A phenylalanine set in a loop, just ahead of a proline, is the most distinctive residue of this site on a DUF1854 domain-containing protein. A three-helix minibinder of 67 residues was modelled against it. All structures here were computed, and the labels better and worse reflect predictions about the interface, not affinity measurements.

Target sequence: MTTSLPATQAPELRRNSAGRLEWRGPDGEWVSGVVPVRAFPIQAPDRHVSLVGPDGHEVAYVESLAALDAPTRALIEQALHEREFTPVIRRLLEVSSFATPSTWTVETDRGVTRFVLKGEEDIRRLARDVLLIQDSHGVQYLIRRPLELDRHSRRLLDRFL

Starting binder, the first working design: MSEFEKYFKQFVKENPNLFELGLSPPIIQRFFAAYLEEQAGFSPEEVEEFKAEIEELIKEEMRRARR

Structure prediction before any mutation:
């Protein structure tokens, strides 16, 4: 019924206690795991920002960040900043335990790093073939095409899914 | 080679992670349509006329990104 968002209507957003962005839908329910995506990150970074839900579909669209009130714009800009610097995990090298909390040592596009996964709820499917991993400090990592990871990585990862 | 292909290649270059996020195709389609209208000067009617070609370019790039 009211699934479309008017181009001029500001999205209702908050940051939850885990530091994740949430969007309030038309039924008053909060959708967690919303991420902003810029269409023109270089040429016009403040225009055409999609707020994408956990299933990979758009929940809200912002034609211009400049038209938003300062608190709403700040929430979106912070989430954009965090996502745009999000490392992409290429391999899982080691996990300290298959029970959480677990310390993961991973190879990313930004180098090898180590972080603590506090609970399995911090592994979230962003889309059909993309996982978002949040560490104990709120730092986020992406896993692309988890089914296509090398065998060692796949075996380790499957124990947490 | 169609004119859309050169703009599409530039769009992909400027959005290196976009196809790796698993976004639904309509989001990518709208982003590229806006790029064509705002950066390349195509009318909305021209973009709609070539919708199928644009969709195929997006699908092929999504397949490539999955490799």
């Amino acid at each position: 019924m009211t699934t479309s968002l008017p181009a001029t209507q500001a999205p209702e957003l908050r940051r939850n206690s885990a530091g994740r962005l949430e969007w309030r839908g038309p039924d008053g329910e909060w959708v967690s795991g919303v991420v902003p995506v810029r269409a023109f990150p270089i040429q016009a970074p403040d225009r055409h920002v999609s707020l994408v839900g956990p299933d990979g579909h758009e929940v809200a669209y912002v034609e211009s960040l400049a038209a938003l009130d300062a608190p709403t714009r700040a929430l979106i800009e912070q989430a954009l900043h965090e996502r745009e610097f999000t490392p992409v995990i290429r391999r899982l090298l080691e996990v300290s335990s298959f029970a959480t909390p677990s310390t993961w040592t991973v190879e990313t596009d930004r180098g090898v790093t180590r972080f603590v996964l506090k609970g399995e709820e911090d592994i979230r499917r962003l889309a059909r073939d993309v996982l978002l991993i949040q560490d104990s400090h709120g730092v986020q990592y992406l896993i692309r095409r988890p089914l296509e990871l090398d065998r060692h990585s796949r075996r380790l990862l499957d124990r947490f899914l | 080679m169609s004119e859309f292909e050169k703009y599409f290649k530039q769009f992909v270059k400027e959005n290196p992670n976009l196809f790796e996020l698993g976004l639904s195709p309509p989001i990518i389609q709208r982003f590229f349509a806006a790029y064509l209208e705002e950066q390349a000067g195509f009318s909305p009617e021209e973009v709609e006329e070539f919708k199928a070609e644009i969709e195929e370019l997006i699908k092929e790039e999504m397949r490539r990104a999955r490799r």

## Candidate 1

Glu38Ser + Arg66His + Arg67Met replaced three charged binder residues. Glu38, in helix 2, had a salt bridge to target Arg47 and a hydrogen bond to target His48. Arg66, in helix 3, paired with target Asp129, while the terminal Arg67 had no steady partner.

The candidate was predicted to bind worse and was dropped. It could not be placed reliably on the target, perhaps because two salt bridges had been removed together.

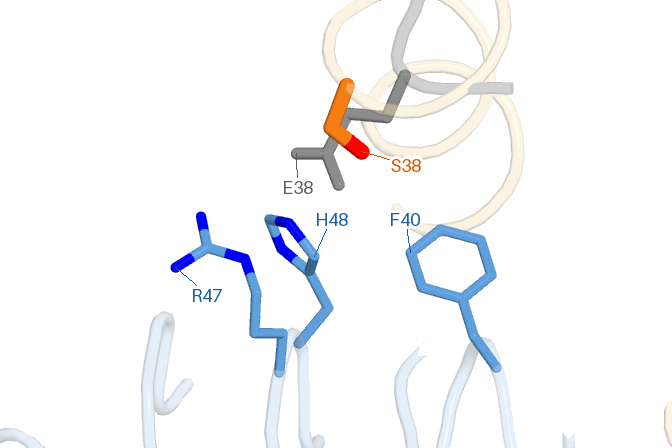
Glu38Ser, with the old side chain in gray, the new one in orange, and target Phe40, Arg47 and His48 in blue. Only one of the repeated predictions is pictured each time, with dashes for its possible hydrogen bonds; the text counts only contacts that most of the models share.

## Candidate 2

Next came Glu14Asp + Glu20Asp + Ala34Ile. Glu14 in helix 1 hydrogen-bonded to target Gln43, Glu20 in the following loop lay against target Arg144, and Ala34 in helix 2 met target His48.

Predicted binding was about the same, so the working design stayed. The shorter Asp14 and Asp20 only grazed target Gln43 and Gln134, respectively, while Ile34 reached target Phe40 as well as His48. Added packing may have offset the weakened contacts.

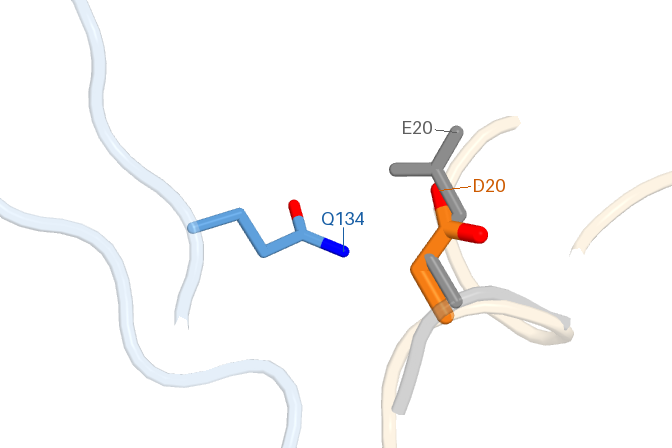
Glu20Asp near target Gln134, with the old binder laid onto the new pose.

## Candidate 3

Glu14Tyr + Asn15Gly + Arg67Lys changed the binder's free end and two helix 1 residues: Glu14, bonded to target Gln43, and Asn15, resting on target Pro41.

This combination was predicted to bind worse, and no dependable pose emerged. Glycine offers no side chain for packing and tends to loosen helices, which may have contributed.

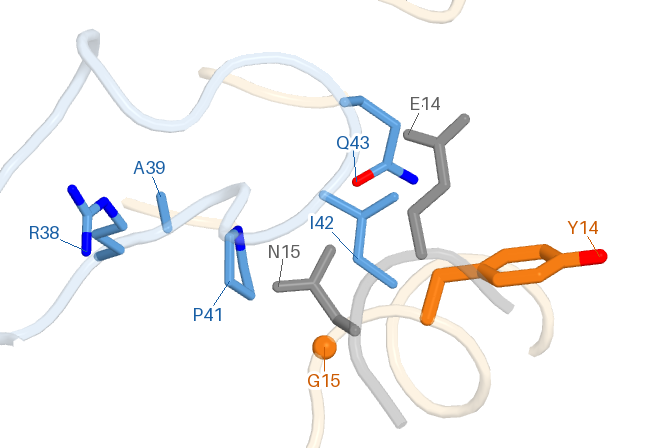
Asn15Gly + Glu14Tyr beside target Pro41, Ile42 and Gln43.

## Candidate 4

Lys13Gln + Gln39Phe altered helices 1 and 2. Lys13 had no lasting target contact, and Gln39 leaned on target Gln43.

Predicted to bind far better, this became the working design. Phe39 packed against target Phe40 and Gln43, and Gln13 met target Leu126. Binder Asn15 and Tyr35 gained hydrogen bonds to the target's Arg38 backbone and Gln43, respectively, while binder Ala34 left target His48. Aromatic packing on the target's phenylalanine is a plausible cause, though neither mutation was tested alone.

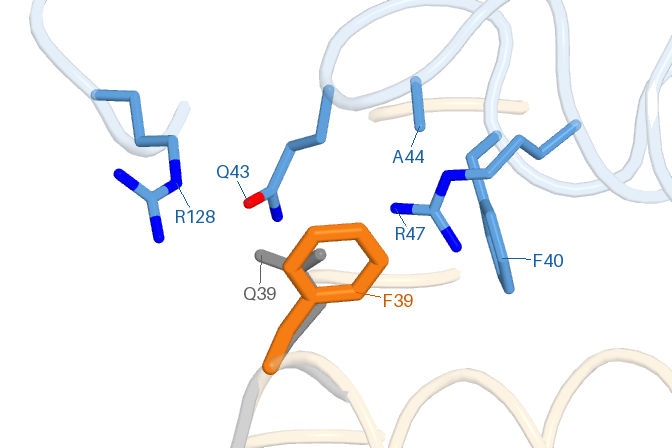
Gln39Phe among target Phe40, Gln43 and Ala44, with the old binder laid onto the new pose.

## Candidate 5

Leu21Pro + Phe31Tyr changed two hydrophobic contacts. Leu21 in the binder loop touched target Val37, and Phe31 in helix 2 covered target Arg38, Ala39 and Ser50.

The pair was predicted to bind far worse, with no credible placement. Proline may have constrained the loop unfavorably, or the added hydroxyl may have lacked a partner in this setting.

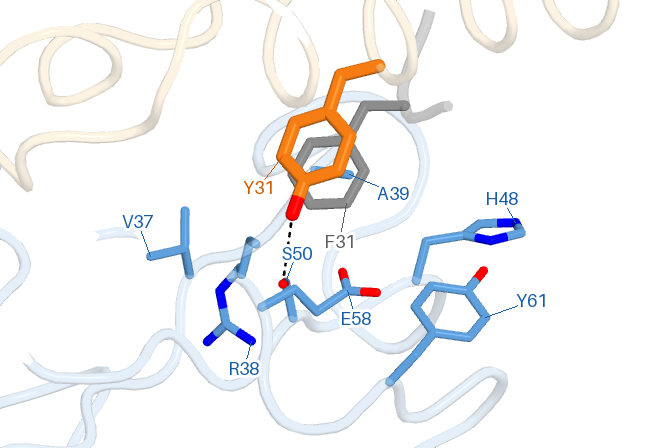
Phe31Tyr with target Val37, Arg38, Ala39 and Ser50.

## Candidate 6

The mutations were Asn15Leu + Gly22Asn + Arg30Lys. Asn15 hydrogen-bonded to the target backbone at Arg38 and Ala39 and touched target Pro41. Gly22 in the loop brushed target Gly56, while Arg30 in helix 2 formed a salt bridge with target Glu58 and lay on target Tyr61.

The candidate was predicted to bind better, and all three mutations were carried forward. Leu15 packed against target Ala39 and Pro41, while Asn22 and Lys30 kept their predecessors' contacts. Binder Phe11 and Glu14 gained packing on target Phe40, and Glu14 bonded to the backbone of target Ile42, though binder Leu21 and Tyr35 each lost a contact. Closer nonpolar packing around the target loop may have outweighed the lost hydrogen bonds.

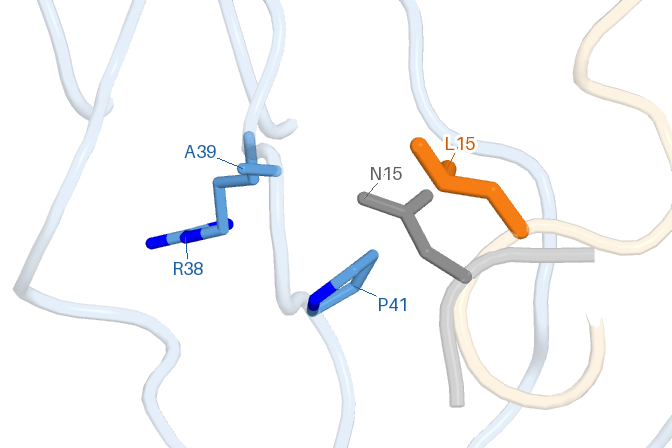
Asn15Leu beside target Arg38, Ala39 and Pro41.

## Candidate 7

Gln13Asn + Glu14Ile + Leu21Phe followed. Gln13 touched target Leu126, Glu14 lay along target Phe40, Ile42 and Gln43 with hydrogen bonds to the latter two, and Leu21 skimmed target Val37 and Arg83.

Predicted binding was far worse, and the binder's position was uncertain. Isoleucine cannot reproduce glutamate's side-chain hydrogen bonds, and phenylalanine may have fitted the loop poorly.

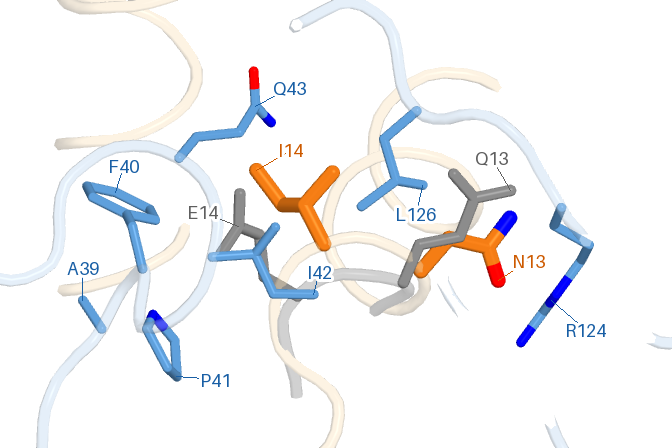
Glu14Ile + Gln13Asn laid onto the earlier pose, near target Phe40, Ile42, Gln43 and Leu126.

## Candidate 8

Phe11His + Leu21Phe + Asn22Ile replaced a helix 1 ring that rested on target Phe40, along with two loop residues in light contact with target Val37, Arg83 and Gly56.

The result was predicted to bind far worse. No reliable complex was obtained. The more polar histidine may have been a poorer partner for target Phe40, although Leu21Phe, shared with the previous candidate, was also suspect.

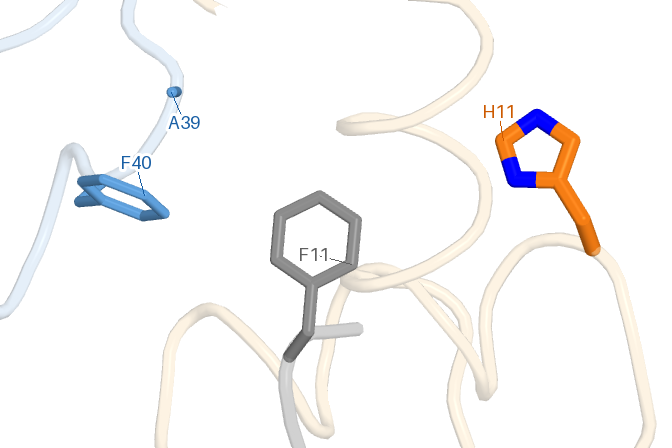
Phe11His laid onto the earlier pose, beside target Ala39 and Phe40.

## Candidate 9

Asn22Thr + Ser24Leu + Ala34Leu spanned the loop and helix 2. Asn22 grazed target Gly56, while Ser24 made two hydrogen bonds to that glycine's backbone and touched target His57. Ala34 now sat against target Phe40 and His48.

This candidate was predicted to bind far worse. In a shifted pose, Leu34 added target Tyr61, but Thr22 had no steady contact, Leu24 packed without either hydrogen bond, and binder Leu23 left target Val52. Extra hydrophobic bulk apparently could not replace the polar anchor.

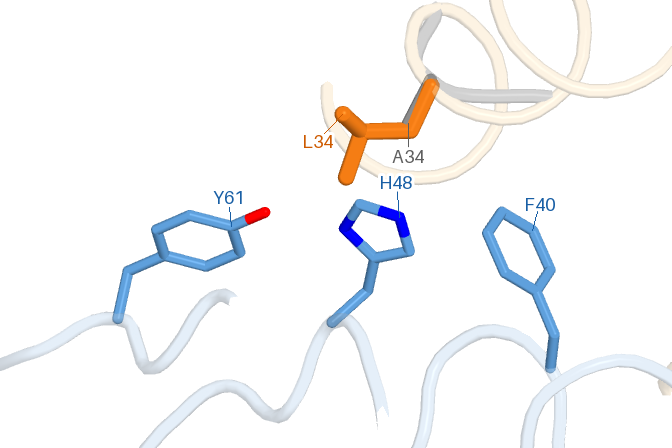
Ala34Leu with target Phe40, His48 and Tyr61, the old binder laid onto the new pose.

## Candidate 10

Glu14Leu + Leu15Trp + Glu38Ala involved three interface residues. Glu14 bonded to target Ile42 and Gln43, Leu15 covered target Ala39 and Pro41, and Glu38 held target Arg47 and His48.

Binding was predicted to be far worse, and the model settled on no clear pose. Losing both carboxylates probably cost polar contacts, and tryptophan may have been too large.

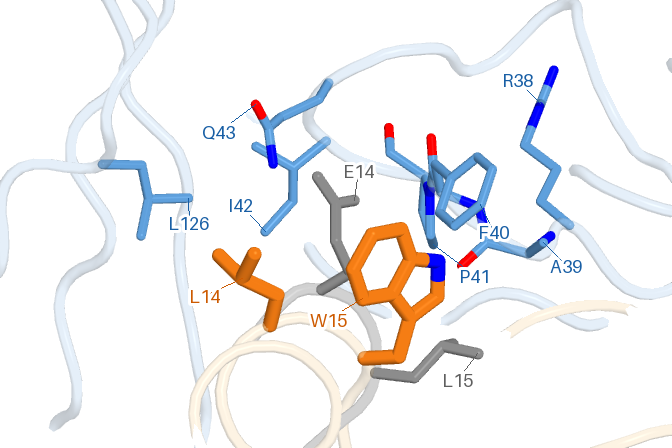
Glu14Leu + Leu15Trp laid onto the earlier pose, along target Arg38 through Gln43.

## Candidate 11

Asn22Gln + Ser24Lys + Ile27Leu changed the two loop residues at target Gly56, together with Ile27 of helix 2, which nestled against target Val52, His57 and Glu58.

The trio was predicted to bind far worse. Gln22 found no stable partner, Lys24 touched target Gly56 and His57 without hydrogen bonds, and Leu27 moved to target Ser50. Binder Leu15 also lost target Ala39. As in candidate 9, the missing backbone bonds were a likely contributor.

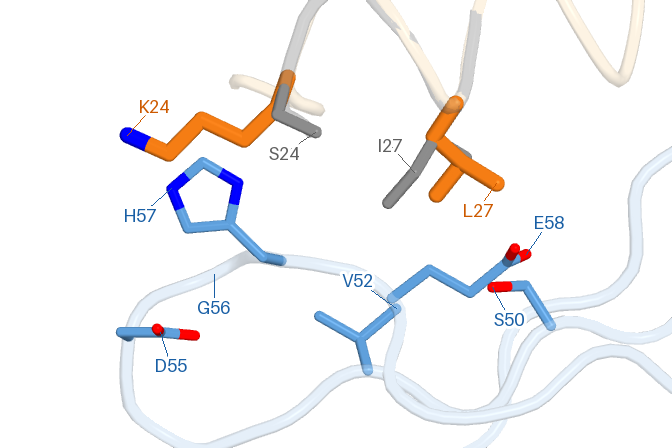
Ile27Leu + Ser24Lys near target Ser50, Val52, Gly56 and His57, with the old binder laid onto the new pose.

## Candidate 12

In Leu15Tyr + Leu21Pro + Ala33Ser, the original Leu15 packed against target Ala39 and Pro41, Leu21 just reached target Val37 and Arg83, and Ala33 in helix 2 had no regular contact.

The prediction was for far worse binding. Tyr15 kept the packing and bonded to the target backbone at Arg38 and Ala39, and binder Glu20 paired with target Arg83. However, Pro21 and Ser33 made no steady contacts, binder Leu23 lost target Val52, and binder Ser24 lost both bonds to target Gly56. Proline may have distorted the loop at a cost exceeding those gains.

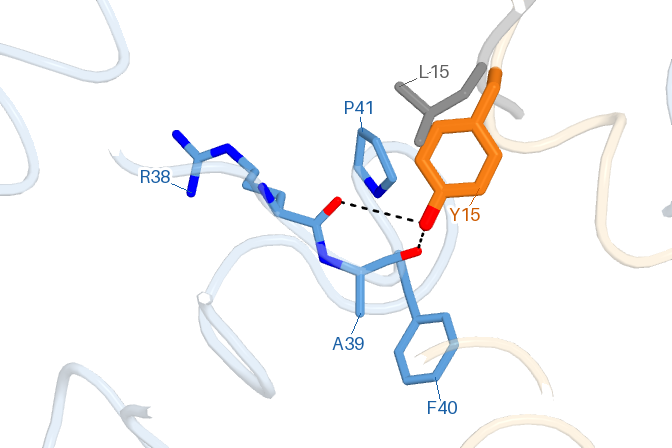
Leu15Tyr beside target Arg38, Ala39, Phe40 and Pro41.

## Candidate 13

Phe31Asn + Ala34Ile + Phe39Glu ran along helix 2. Phe31 covered target Val37, Arg38, Ala39 and Ser50, Ala34 met target Phe40 and His48, and Phe39 touched target Phe40 and Gln43.

Predicted to bind far worse, the candidate had no trustworthy pose. Since Ala34Ile had been tolerated in candidate 2, exchanging two aromatic rings for polar groups was the likelier cause.

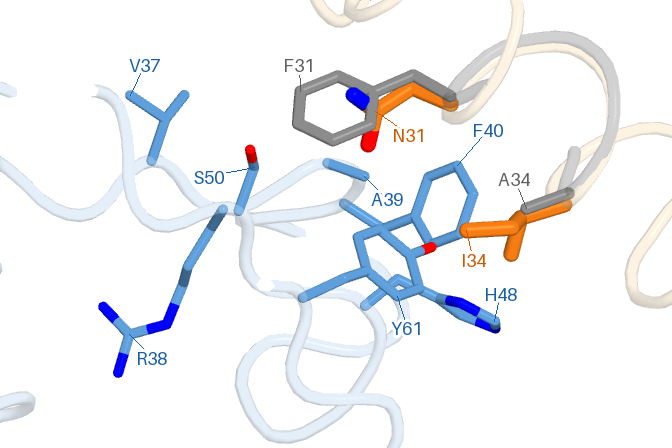
Phe31Asn + Ala34Ile laid onto the earlier pose, near target Ala39, Phe40, His48 and Ser50.

## Candidate 14

Gln13Phe + Leu15Trp + Phe31Met changed, respectively, the binder's contacts with target Leu126, with target Ala39 and Pro41, and with the patch around target Val37 and Ser50.

It was predicted to bind far worse and could not be positioned with confidence. Two large rings may have crowded helix 1, and flexible methionine lacks phenylalanine's flat packing face.

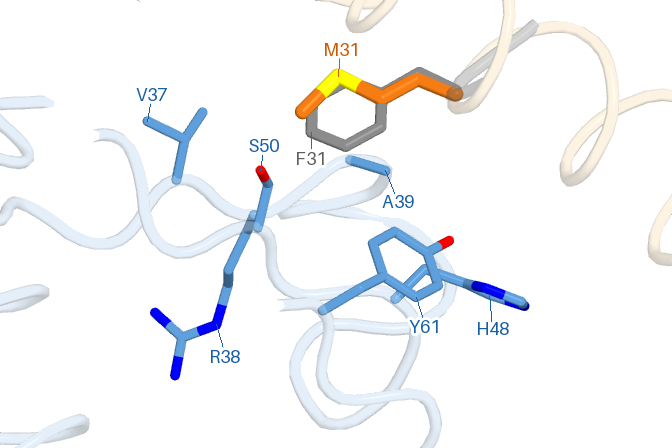
Phe31Met laid onto the earlier pose, by target Val37, Arg38, Ala39 and Ser50.

## Candidate 15

Ser24Thr + Ile27Gln + Glu38Asp altered the serine bonded to target Gly56, the isoleucine on target Val52, and the glutamate paired with target Arg47.

Far worse binding was predicted, with the pose left unresolved. Glutamine put a polar group at a packing position, and even the conservative changes could have mattered, since threonine adds a branch and aspartate has less reach.

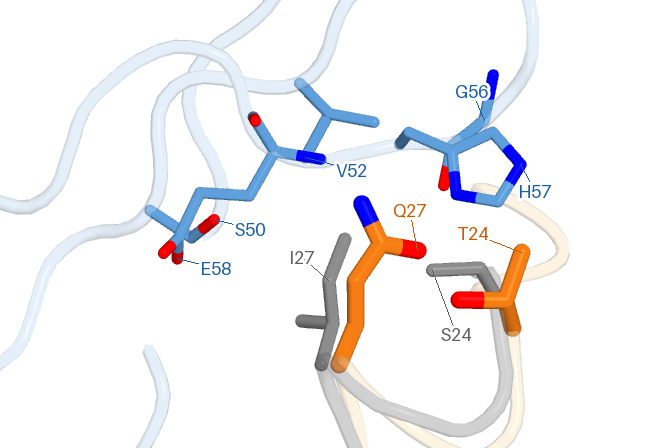
Ile27Gln + Ser24Thr laid onto the earlier pose, near target Val52, Gly56, His57 and Glu58.

## Candidate 16

Glu20Pro + Phe31Tyr + Glu56Arg changed the loop and helices 2 and 3. Neither glutamate had a steady target contact, while Phe31 lay over target Val37, Arg38, Ala39 and Ser50.

This set was predicted to bind better and became the working design. The pose shifted, placing Pro20 on target Val52, while Tyr31 packed against target Ala39 and Tyr61 and hydrogen-bonded to target Glu58. Arg56 stayed without a partner. Binder Asn17 gained target Ala39 and Pro41, as binder Glu14 lost its bonds to the target backbone. The shift may have let the tyrosine hydroxyl find a partner, and the result pointed toward Leu21Pro as the trouble in candidate 5.

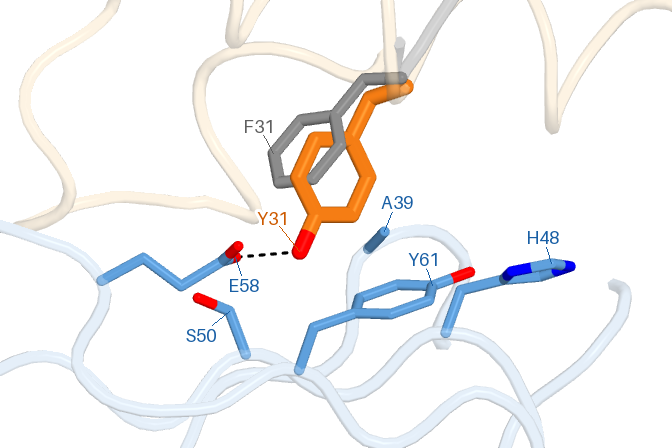
Phe31Tyr with target Ala39, Glu58 and Tyr61, the old binder laid onto the new pose.

## Candidate 17

Leu21Pro + Ala34Ile replaced a leucine that now packed against target Val52 and Glu58, and an alanine touching target His48.

The candidate was predicted to bind far worse and was not kept. The binder moved, with Pro21 meeting target Arg125 and Ala127 and Ile34 touching target Phe40 and His48. Binder Asn17 lost target Ala39, and binder Glu14 lost target Phe40. Proline here probably redirected the loop.

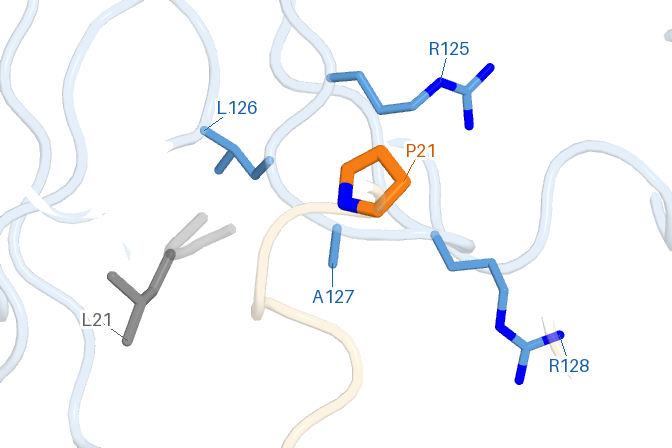
Leu21Pro near target Arg125 and Ala127, with the old binder laid onto the new pose.

## The resulting design

Candidate 16 was the best overall, predicted to bind far better than the start, with a confidently modelled interface. It carried Lys13Gln + Asn15Leu + Glu20Pro + Gly22Asn + Arg30Lys + Phe31Tyr + Gln39Phe + Glu56Arg.

Final binder: MSEFEKYFKQFVQELPNLFPLNLSPPIIQKYFAAYLEEFAGFSPEEVEEFKAEIERLIKEEMRRARR

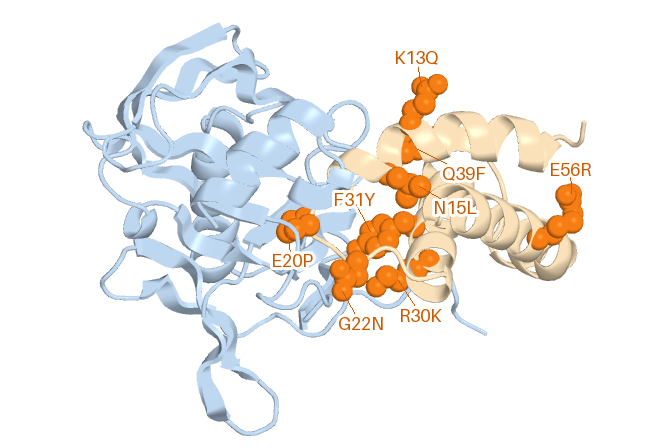
The final complex, with the target pale blue, the binder pale orange, and side chains that differ from the start as orange spheres.

## What the target wants

The predictions favored surrounding target Phe40 with aromatic side chains, supplied by binder Phe11, Tyr35 and Phe39, with Glu14 packing alongside. On helix 2 they favored a positive residue at 30 for target Glu58, glutamate at 38 for target Arg47, isoleucine at 27 and an aromatic ring at 31. Alanine sufficed at 34.

In the binder loop, the favored designs combined nonpolar packing on target Val52 with hydrogen bonding to the backbone of target Gly56. Binder Leu23 and Ser24 first filled these roles, which passed to Pro20, Leu21 and Asn22 in the final pose. There, binder Phe19 also reached target Arg83, Val130, Arg144 and Arg145, and binder Asn17 bonded to the backbone of target Ala39.

The predictions disfavored candidates with proline or phenylalanine at binder position 21, glycine or a large aromatic at 15, replacements for Ser24, Ile27 or Glu38, or a nonaromatic residue at 31. Because every mutation arrived with others, these preferences remain inferences from combinations.